The target is a YecA family protein from Croceibacterium xixiisoli.

Target sequence: MRIESDDSADLDFVLSALMTGAISLGEMRLWCDHAIAVLDDPPEWLLELADFDGPAAEAYTVVGFAPHGYNGSKAALAGIAVERGRVIDETFQSREAALEALRRHPDVAARFWTAFPFA

Starting nanobody, numbered sequentially rather than by an antibody scheme: EVQLVESGGGLVQAGGSLGLSCSASGLTVGLYAMGWYRQAPGKQREFVARIIFTGVTRYADTVKGRFTISRDNAKNTVYLQMNSLKPEDTAVYYCSSDNGDDGRYWGQGTLVTVSS

Predicted complex (target, then binder):
């Protein structure tokens, strides 16, 4: 699981899914519970994130570093949000463009359902 | 609508035991995460225990080894078994749920008083 400050692609994907609307806060917290269960020494910020109940952007403050390494389509994640009946920020792309991005990026969908099988 | 109803609170002597129950309606206990929090007078609400759909549990350090969270999916109920109780455990205990929404659901609470 890639959640370290120097190797954070999995965390970057999870927070990107939160910020695009593809997952809820509850689903982010459930991902954290699974991560805590599989890690030998879960970092303190992960324990705090598992109980986080604020605006999605403030999740980055809880983490305390800038996650990186997810370079896939964020528009495709917004497309997943649209398919799930969730609200997206349309200043970045329309709902139709988000769905089109998702159709072009089946790898994002596969990664999403691997990370959030409970969604 | 989601409803969480706690029961089993009361007065108990230090060193004693008490079992709490949380009956849920409008959600399925086994699908997401259920938890217990507590709030003592004049203090912030604090995490006690959590159980997720896989059955994995997590506890606050202050209760590890003394408290056990469990669930009965057939009864749609979550439990908190509290052993070796201390006066510091005196609080209103709340059941909580993350039912996949952006929000959290809370019960009304049940009072536990541990006398010395």
């Amino acid at each position: 699981m890639r959640i370290e400050s120097d190797d954070s692609a999995d965390l970057d994907f999870v927070l990107s899914a939160l910020m695009t609307g593809a997952i809820s806060l509850g689903e982010m917290r459930l991902w954290c519970d699974h991560a805590i269960a599989v890690l030998d020494d879960p970092p303190e910020w992960l324990l705090e994130l598992a109980d986080f109940d604020g605006p999605a952007a403030e999740a980055y403050t809880v983490v305390g570093f800038a996650p990186h390494g997810y370079n896939g389509s964020k528009a495709a994640l917004a497309g997943i949000a649209v398919e799930r009946g969730r609200v997206i920020d349309e200043t970045f792309q329309s709902r139709e463009a988000a769905l089109e991005a998702l159709r072009r990026h089946p790898d994002v969908a596969a990664r999403f359902w691997t990370a959030f099988p409970f969604a | 609508e989601v409803q969480l109803v706690e029961s089993g609170g009361g007065l108990v002597q230090a060193g004693g035991s008490l079992g709490l129950s949380c009956s849920a309606s409008g959600l399925t206990v086994g699908l997401y995460a259920m938890g217990w929090y507590r709030q003592a007078p004049g203090k912030q609400r604090e995490f006690v225990a959590r159980i997720i759909f896989t059955g994995v549990t997590r506890y606050a350090d202050t209760v590890k080894g003394r408290f056990t969270i469990s669930r009965d999916n057939a009864k749609n109920t979550v439990y908190l078994q509290m052993n070796s109780l201390k006066p510091e455990d005196t609080a209103v205990y709340y059941c909580s749920s993350d039912n996949g929404d952006d929000g959290r659901y809370w019960g009304q609470g049940t009072l536990v008083t541990v006398s010395s």

All structures and outcomes here are computed predictions, with no lab measurement behind them.

## Variant 1

With F53Y/V56I, the modelled interface improves. In CDR2, Phe53 rests against target His34 and Phe118. Tyrosine keeps the Phe118 contact, reaches target Leu30 and hydrogen-bonds to His34, while the larger Ile56 settles onto target Ala37, which valine only grazes. Either swap could account for the gain, and both enter the baseline, the best design so far.

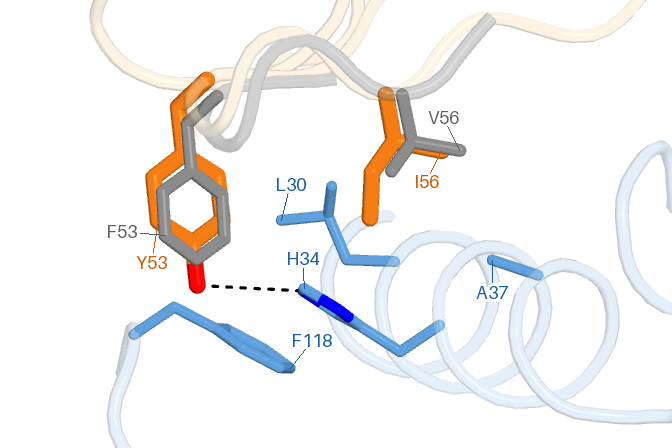
F53Y/V56I near target Leu30, His34, Ala37 and Phe118, with old side chains gray, new ones orange and target residues blue. In every panel, a dashed line is a polar contact in that particular model; the description keeps to bonds found in a majority of the models.

## Variant 2

Y32E/I52L is strongly disfavored by the calculation, which finds no reliable binding mode. In the baseline, CDR1 Tyr32 brushes target Leu30, and CDR2 Ile52 lies against target Leu30, Asp33 and His34. Glutamate brings negative charge toward an already acidic helix, and leucine branches differently from isoleucine, so either might spoil the fit.

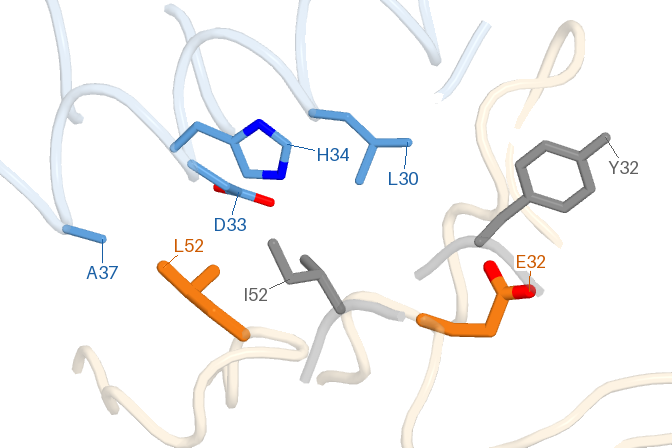
Y32E/I52L beside target Leu30, Asp33, His34 and Ala37.

## Variant 3

Predicted affinity is higher for L31P/G100N. CDR1 position 31 has no lasting target contact as leucine or proline, and CDR3 Asn100 keeps glycine's backbone hydrogen bond to target Ser24. The differences appear elsewhere: binder Tyr32 now meets target Gly26 and hydrogen-bonds to Glu27, and binder Arg50 no longer sits close to the like-charged target Arg29. Proline and asparagine are both less flexible than the residues they replace, so they may help set the loops' shape. The pair is carried forward.

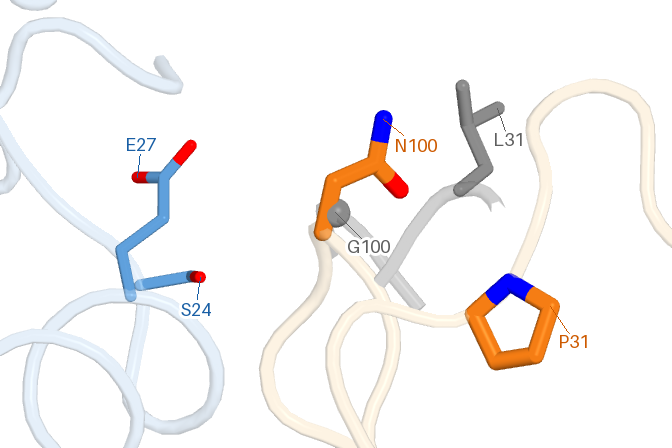
L31P/G100N with target Ser24 and Glu27.

## Variant 4

R50H/R58D makes the modelled interface deteriorate sharply, leaving no dependable placement for the nanobody. Both CDR2 arginines form salt bridges with target Asp33 in the baseline, and Arg58 also leans on target Ile36. Histidine is shorter and mostly neutral, and aspartate reverses the charge, so lost electrostatic pairing is a likely cause.

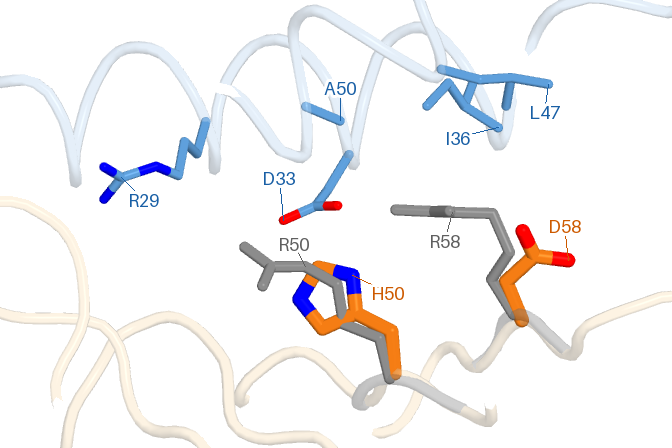
R50H/R58D laid onto the baseline pose, near target Arg29, Asp33, Ile36, Leu47 and Ala50.

## Variant 5

For G30S/N100L, predicted affinity is much lower. CDR1 position 30 stays clear of the target before and after. Leu100 retains the backbone bond to target Ser24 and adds contact with target Glu27 and Leu30, while binder Tyr32 loses its hold on target Gly26 and Glu27. This exchange does not clearly explain so large a drop, and neither swap can be singled out.

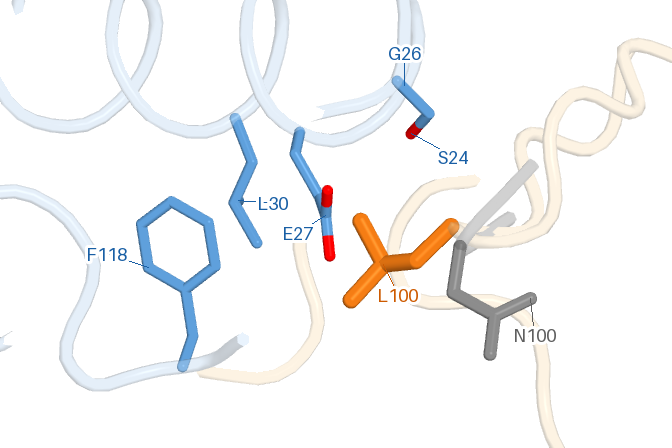
N100L among target Ser24, Gly26, Glu27, Leu30 and Phe118.

## Variant 6

The calculation heavily disfavors Y53L/D101Q. Leu53 fails to hold the contacts that the tyrosine ring makes with target Leu30 and Phe118. In CDR3, Asp101 forms backbone hydrogen bonds with target Ser24 and Gly26, whereas Gln101 only skims those residues. Binder Tyr32 also leaves target Gly26 and Phe118. The changes at 101 suggest that a side chain can matter by positioning its own backbone.

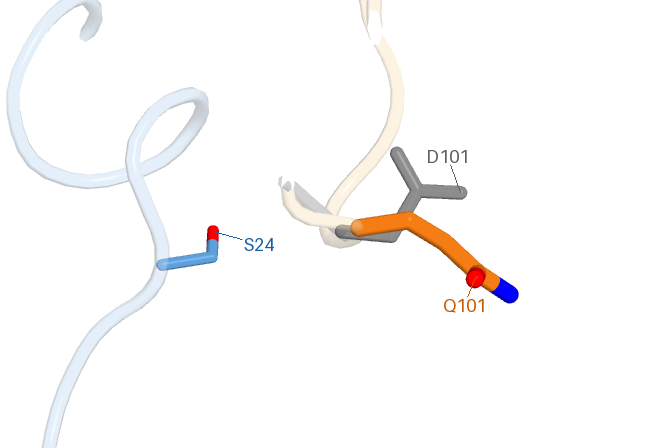
D101Q next to target Ser24.

## Variant 7

R50I/I56N gives far lower predicted affinity and no convincing complex. Isoleucine cannot replace the salt bridge from Arg50 to target Asp33. Asparagine puts a polar amide where Ile56 covers the small, nonpolar target Ala37. CDR2 thus gives up a charge pair and a hydrophobic contact together.

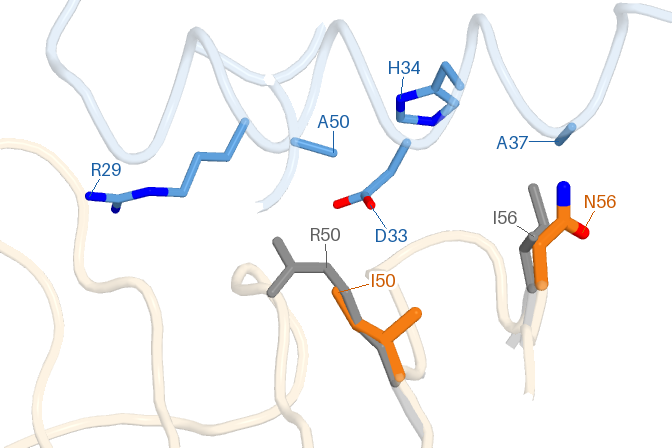
R50I/I56N superimposed on the baseline pose, with target Arg29, Asp33, His34, Ala37 and Ala50.

## Variant 8

Under R50I/D98V, the modelled interface deteriorates severely, and the nanobody has no trustworthy position. The baseline pairs Arg50 with target Asp33 and CDR3 Asp98 with target Arg29, and the hydrophobic replacements can make neither salt bridge. The repeated losses without Arg50 point to its importance, although it is never swapped alone.

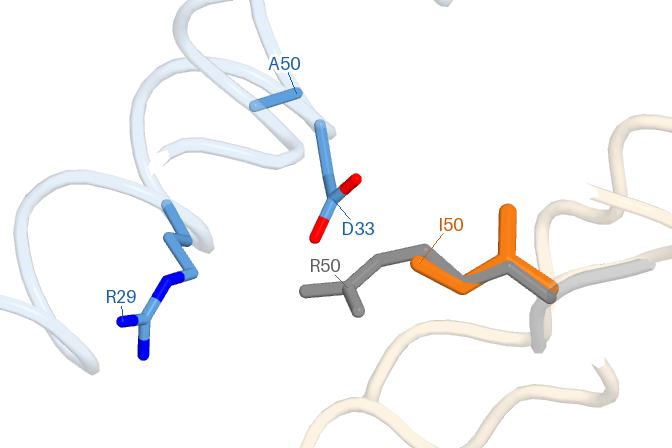
R50I placed on the baseline pose, beside target Arg29, Asp33 and Ala50.

## Variant 9

Y32F/G103L leaves predicted affinity about the same. Phe32 still sits against target Gly26, Glu27 and Leu30, but lacks tyrosine's hydrogen bond to Glu27 and its contact with target Phe118. In CDR3, Gly103 lightly touches target Arg29, and leucine makes no persistent contact. The Tyr32 hydroxyl appears dispensable, unless the swaps offset each other. The baseline stays as it is.

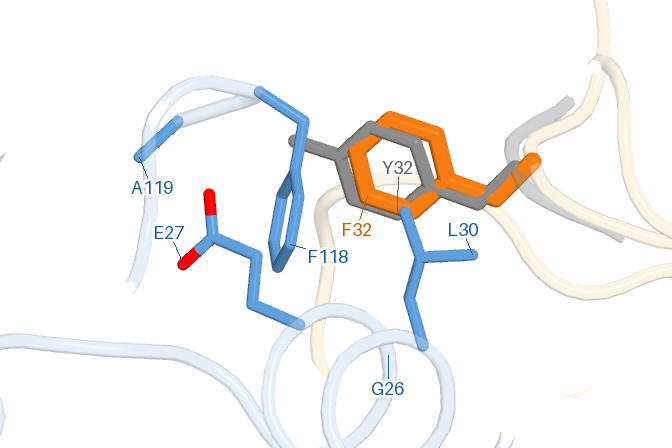
Y32F with target Gly26, Glu27, Leu30, Phe118 and Ala119.

## Variant 10

I52L/R104N is disfavored by a wide margin, with no credible docked arrangement. Leucine again disturbs the position facing target Leu30, Asp33 and His34. CDR3 Arg104 lies along target Arg29 despite their like charges, and reaches target Asp51 with a salt bridge and a hydrogen bond to its backbone. Short, neutral asparagine is poorly suited to that role, but I52L also appears in variant 2 and could explain the loss by itself.

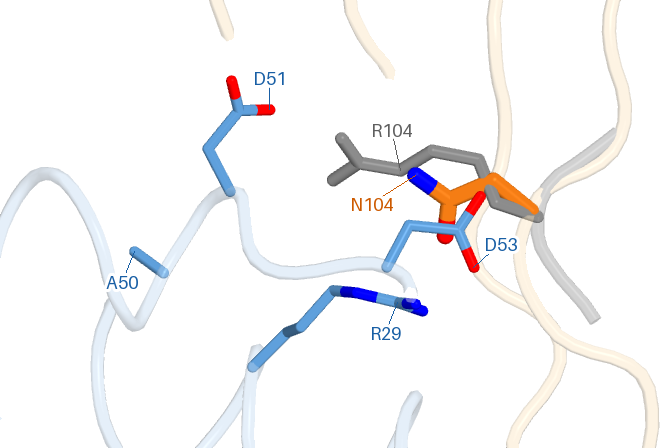
R104N overlaid on the baseline pose, near target Arg29, Ala50, Asp51 and Asp53.

## Variant 11

Predicted affinity is lower with V29I/N100T. Neither residue at CDR1 position 29 engages the target, and Thr100 preserves the backbone bond to target Ser24. Binder Tyr53 gains contact with target His34, and binder Arg104 with target Asp53. However, binder Tyr32 leaves target Gly26 and Glu27, and binder Arg50 again approaches target Arg29. That repulsion may contribute, as may the lack of new side-chain contacts from threonine.

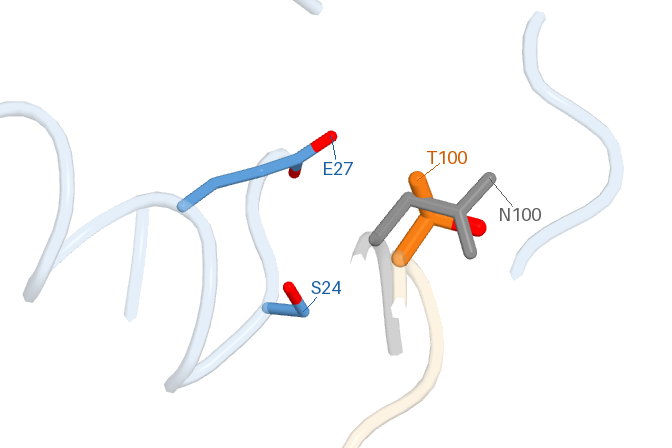
N100T beside target Ser24 and Glu27.

## Variant 12

The calculation favors N99G/N100L, which becomes the new baseline. CDR3 position 99 stays peripheral, skimming target Gly26 and Glu27 as asparagine and just Gly26 as glycine. Leu100 keeps the backbone bond to target Ser24 and nestles against target Glu27 and Phe118. The nanobody shifts, bringing its Arg50 against target Ala50 and Asp51, with a hydrogen bond to the Ala50 backbone.

Binder Tyr32 loses target Gly26 and Glu27 here too, so those contacts are evidently not essential. N100L also occurs in variant 5, with the opposite outcome, so its partner swap matters. Flexible Gly99 may let the loop seat the leucine, or Ser30 may be the liability in the earlier pair.

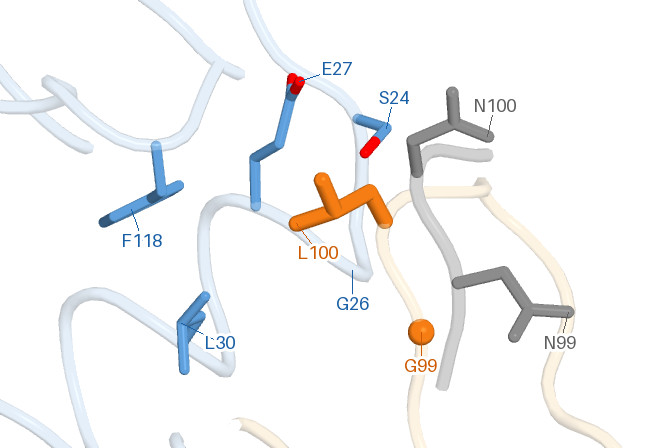
N99G/N100L near target Ser24, Gly26, Glu27, Leu30 and Phe118.

## Variant 13

D101Y/D102E causes a steep deterioration of the modelled interface. Tyr101 loses the backbone-to-backbone bond with target Gly26. In CDR3, Asp102 rests on target Ser24, hydrogen-bonds to the backbone of target Leu25 and pairs with target Arg86. The longer glutamate keeps only the salt bridge, which suggests that reach matters as well as charge. The nanobody moves, taking its Arg50 away from target Ala50 and toward target Arg29.

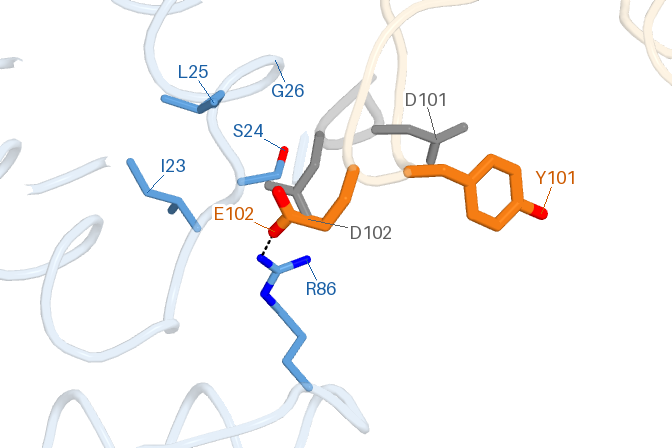
D101Y/D102E with target Ile23, Ser24, Leu25, Gly26 and Arg86.

## Variant 14

With A33Y/I52H, predicted affinity falls a long way and no reliable pose emerges. In the baseline, CDR1 Ala33 just reaches target Asp33, and binder Ile52 fits against target Asp33, Ile36 and Ala37. A bulky tyrosine may crowd the helix, while polar histidine seems a poor match for its nonpolar patch.

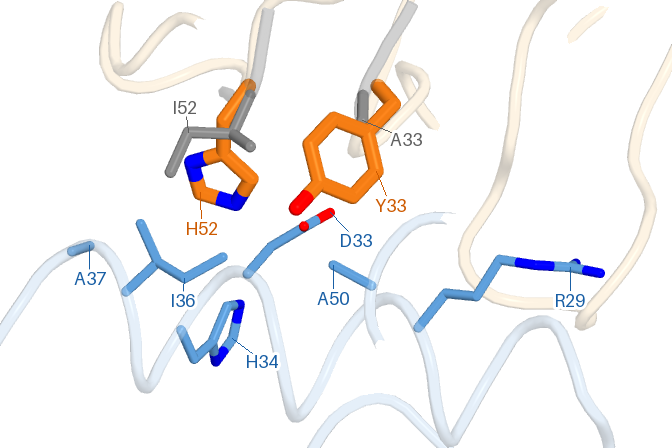
A33Y/I52H laid onto the baseline pose, near target Arg29, Asp33, His34, Ile36, Ala37 and Ala50.

## Variant 15

Y53L/L100V is strongly disfavored in the calculation. Tyr53 now spans target Asp33, His34 and Ala37, and leucine again finds no stable contact. Val100 holds the backbone bond to target Ser24 but loses target Glu27 and Phe118, probably because it is too short. The pose shifts, and binder Arg50 slips off target Ala50 and Asp51. New contacts from binder Ile56 to target Ala37 and binder Arg58 to target Ile36 do not compensate.

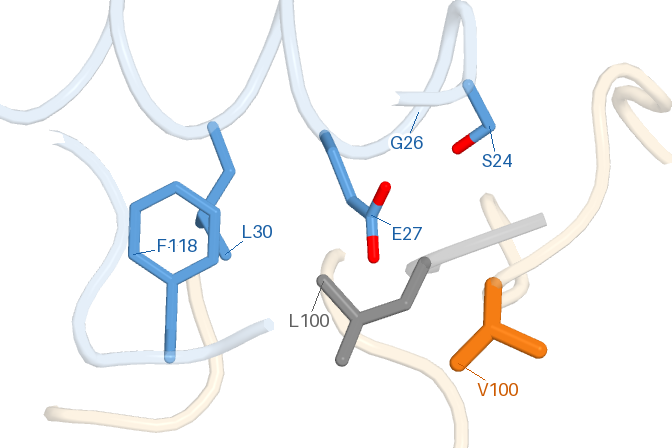
L100V among target Ser24, Gly26, Glu27, Leu30 and Phe118.

## Variant 16

The modelled interface deteriorates greatly with A33H/D102Y. Binder His33 reaches further than alanine, touching target Leu30 and hydrogen-bonding to target Asp33. Tyr102, however, keeps none of aspartate's links to target Ser24, Leu25 and Arg86, and the nanobody shifts. Losing that charged anchor plausibly outweighs the added contacts.

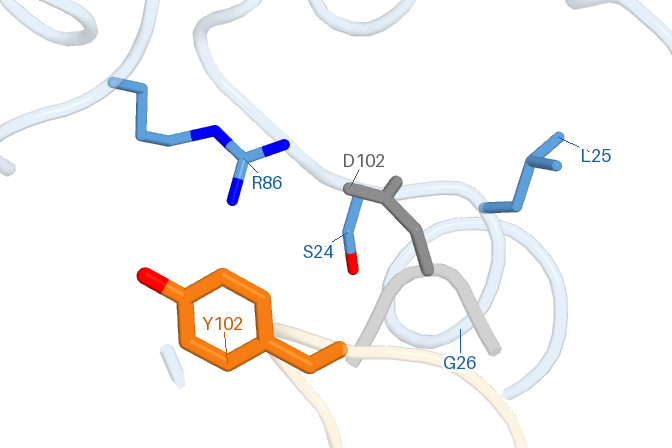
D102Y beside target Ser24, Leu25, Gly26 and Arg86.

## Variant 17

G99Y/D101S yields much lower predicted affinity. Tyr99 adds bulk without a steady target contact, and Ser101 merely grazes target Ser24, losing the backbone bond to target Gly26. As the pose changes, binder Arg50 leaves target Ala50 and Asp51 and nears target Arg29. Glutamine, tyrosine and serine at 101 all accompany loss of the Gly26 bond, suggesting that aspartate supports the loop shape it requires.

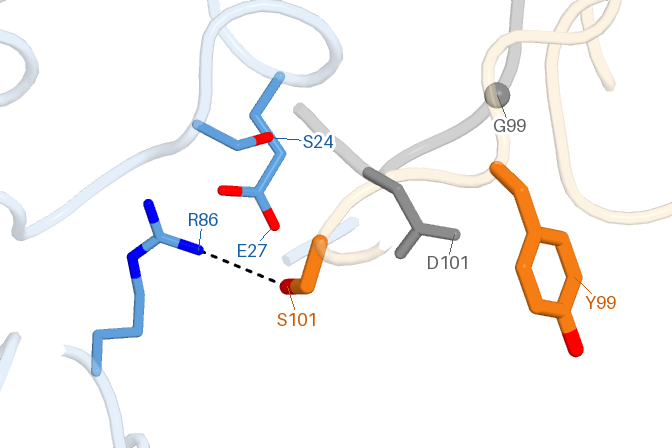
G99Y/D101S with target Ser24, Glu27 and Arg86.

## Variant 18

For Y32R/I52F, the modelled interface deteriorates substantially. Arg32 gives up tyrosine's contact with target Leu30 and finds no replacement. Phe52 keeps target Asp33 and Ile36 but trades Ala37 for Leu47 and Ala50. Binder Tyr53 gains a hydrogen bond to target His34, while binder Arg50 stops lying against target Ala50 and Asp51. The phenylalanine ring may be displacing Arg50, though the effects of the two swaps cannot be separated.

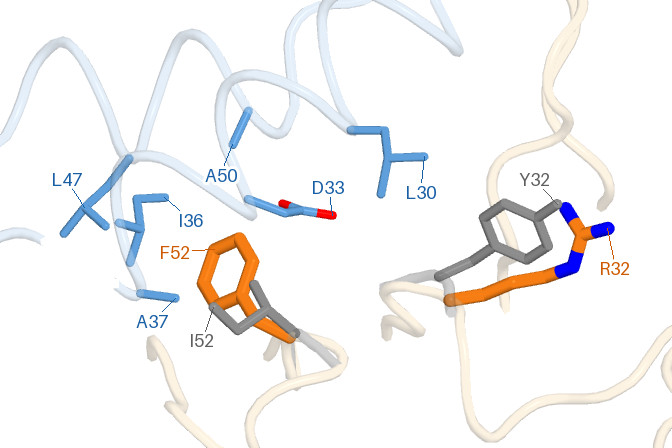
Y32R/I52F near target Leu30, Asp33, Ile36, Ala37, Leu47 and Ala50.

## The best design

Variant 12 is the best overall. It carries L31P/F53Y/V56I/N99G/G100L relative to the start, with much higher predicted affinity and a confidently modelled interface.

Final sequence: EVQLVESGGGLVQAGGSLGLSCSASGLTVGPYAMGWYRQAPGKQREFVARIIYTGITRYADTVKGRFTISRDNAKNTVYLQMNSLKPEDTAVYYCSSDGLDDGRYWGQGTLVTVSS

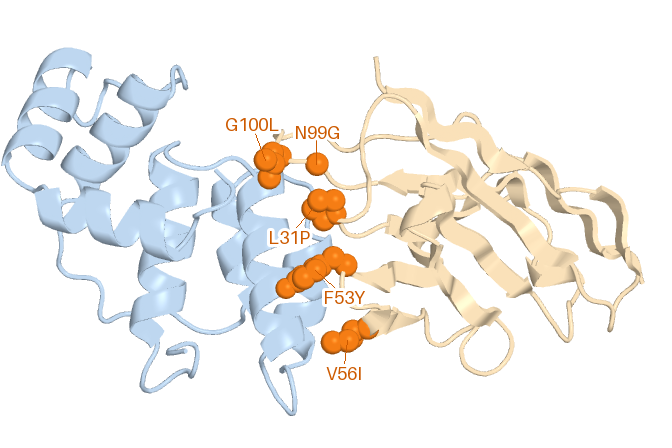
The whole final complex, with the target pale blue, the binder pale orange and side chains that differ from the start as orange spheres.

## What the target wants

The predictions favor long, positively charged side chains facing the target's acidic helices. In the final pose, binder Arg50 pairs with target Asp33 and Asp51, Arg58 with target Glu44, and Arg104 with target Asp51. The binder's framework Tyr37 also hydrogen-bonds to that aspartate.

Along the target helix from Leu30 to Ala37, the calculation prefers isoleucine at binder position 52, tyrosine at 53, a branched hydrophobic residue at 56 and an aromatic ring at 32. Around target Ser24 to Gly26, it favors CDR3 backbone hydrogen bonds, with Asp101 retained and the short Asp102 reaching both the target's Leu25 backbone and its Arg86. Binder Leu100 covers target Glu27 and Phe118, but is favored only in the variant that also has Gly99.

The predictions argue against removing the arginines, replacing Ile52 even with leucine, losing the ring at 32 or 53, enlarging Ala33, or altering Asp101 or Asp102 on the binder. Because every variant combines swaps, these preferences remain inferences, best supported where the same pattern recurs with different partners.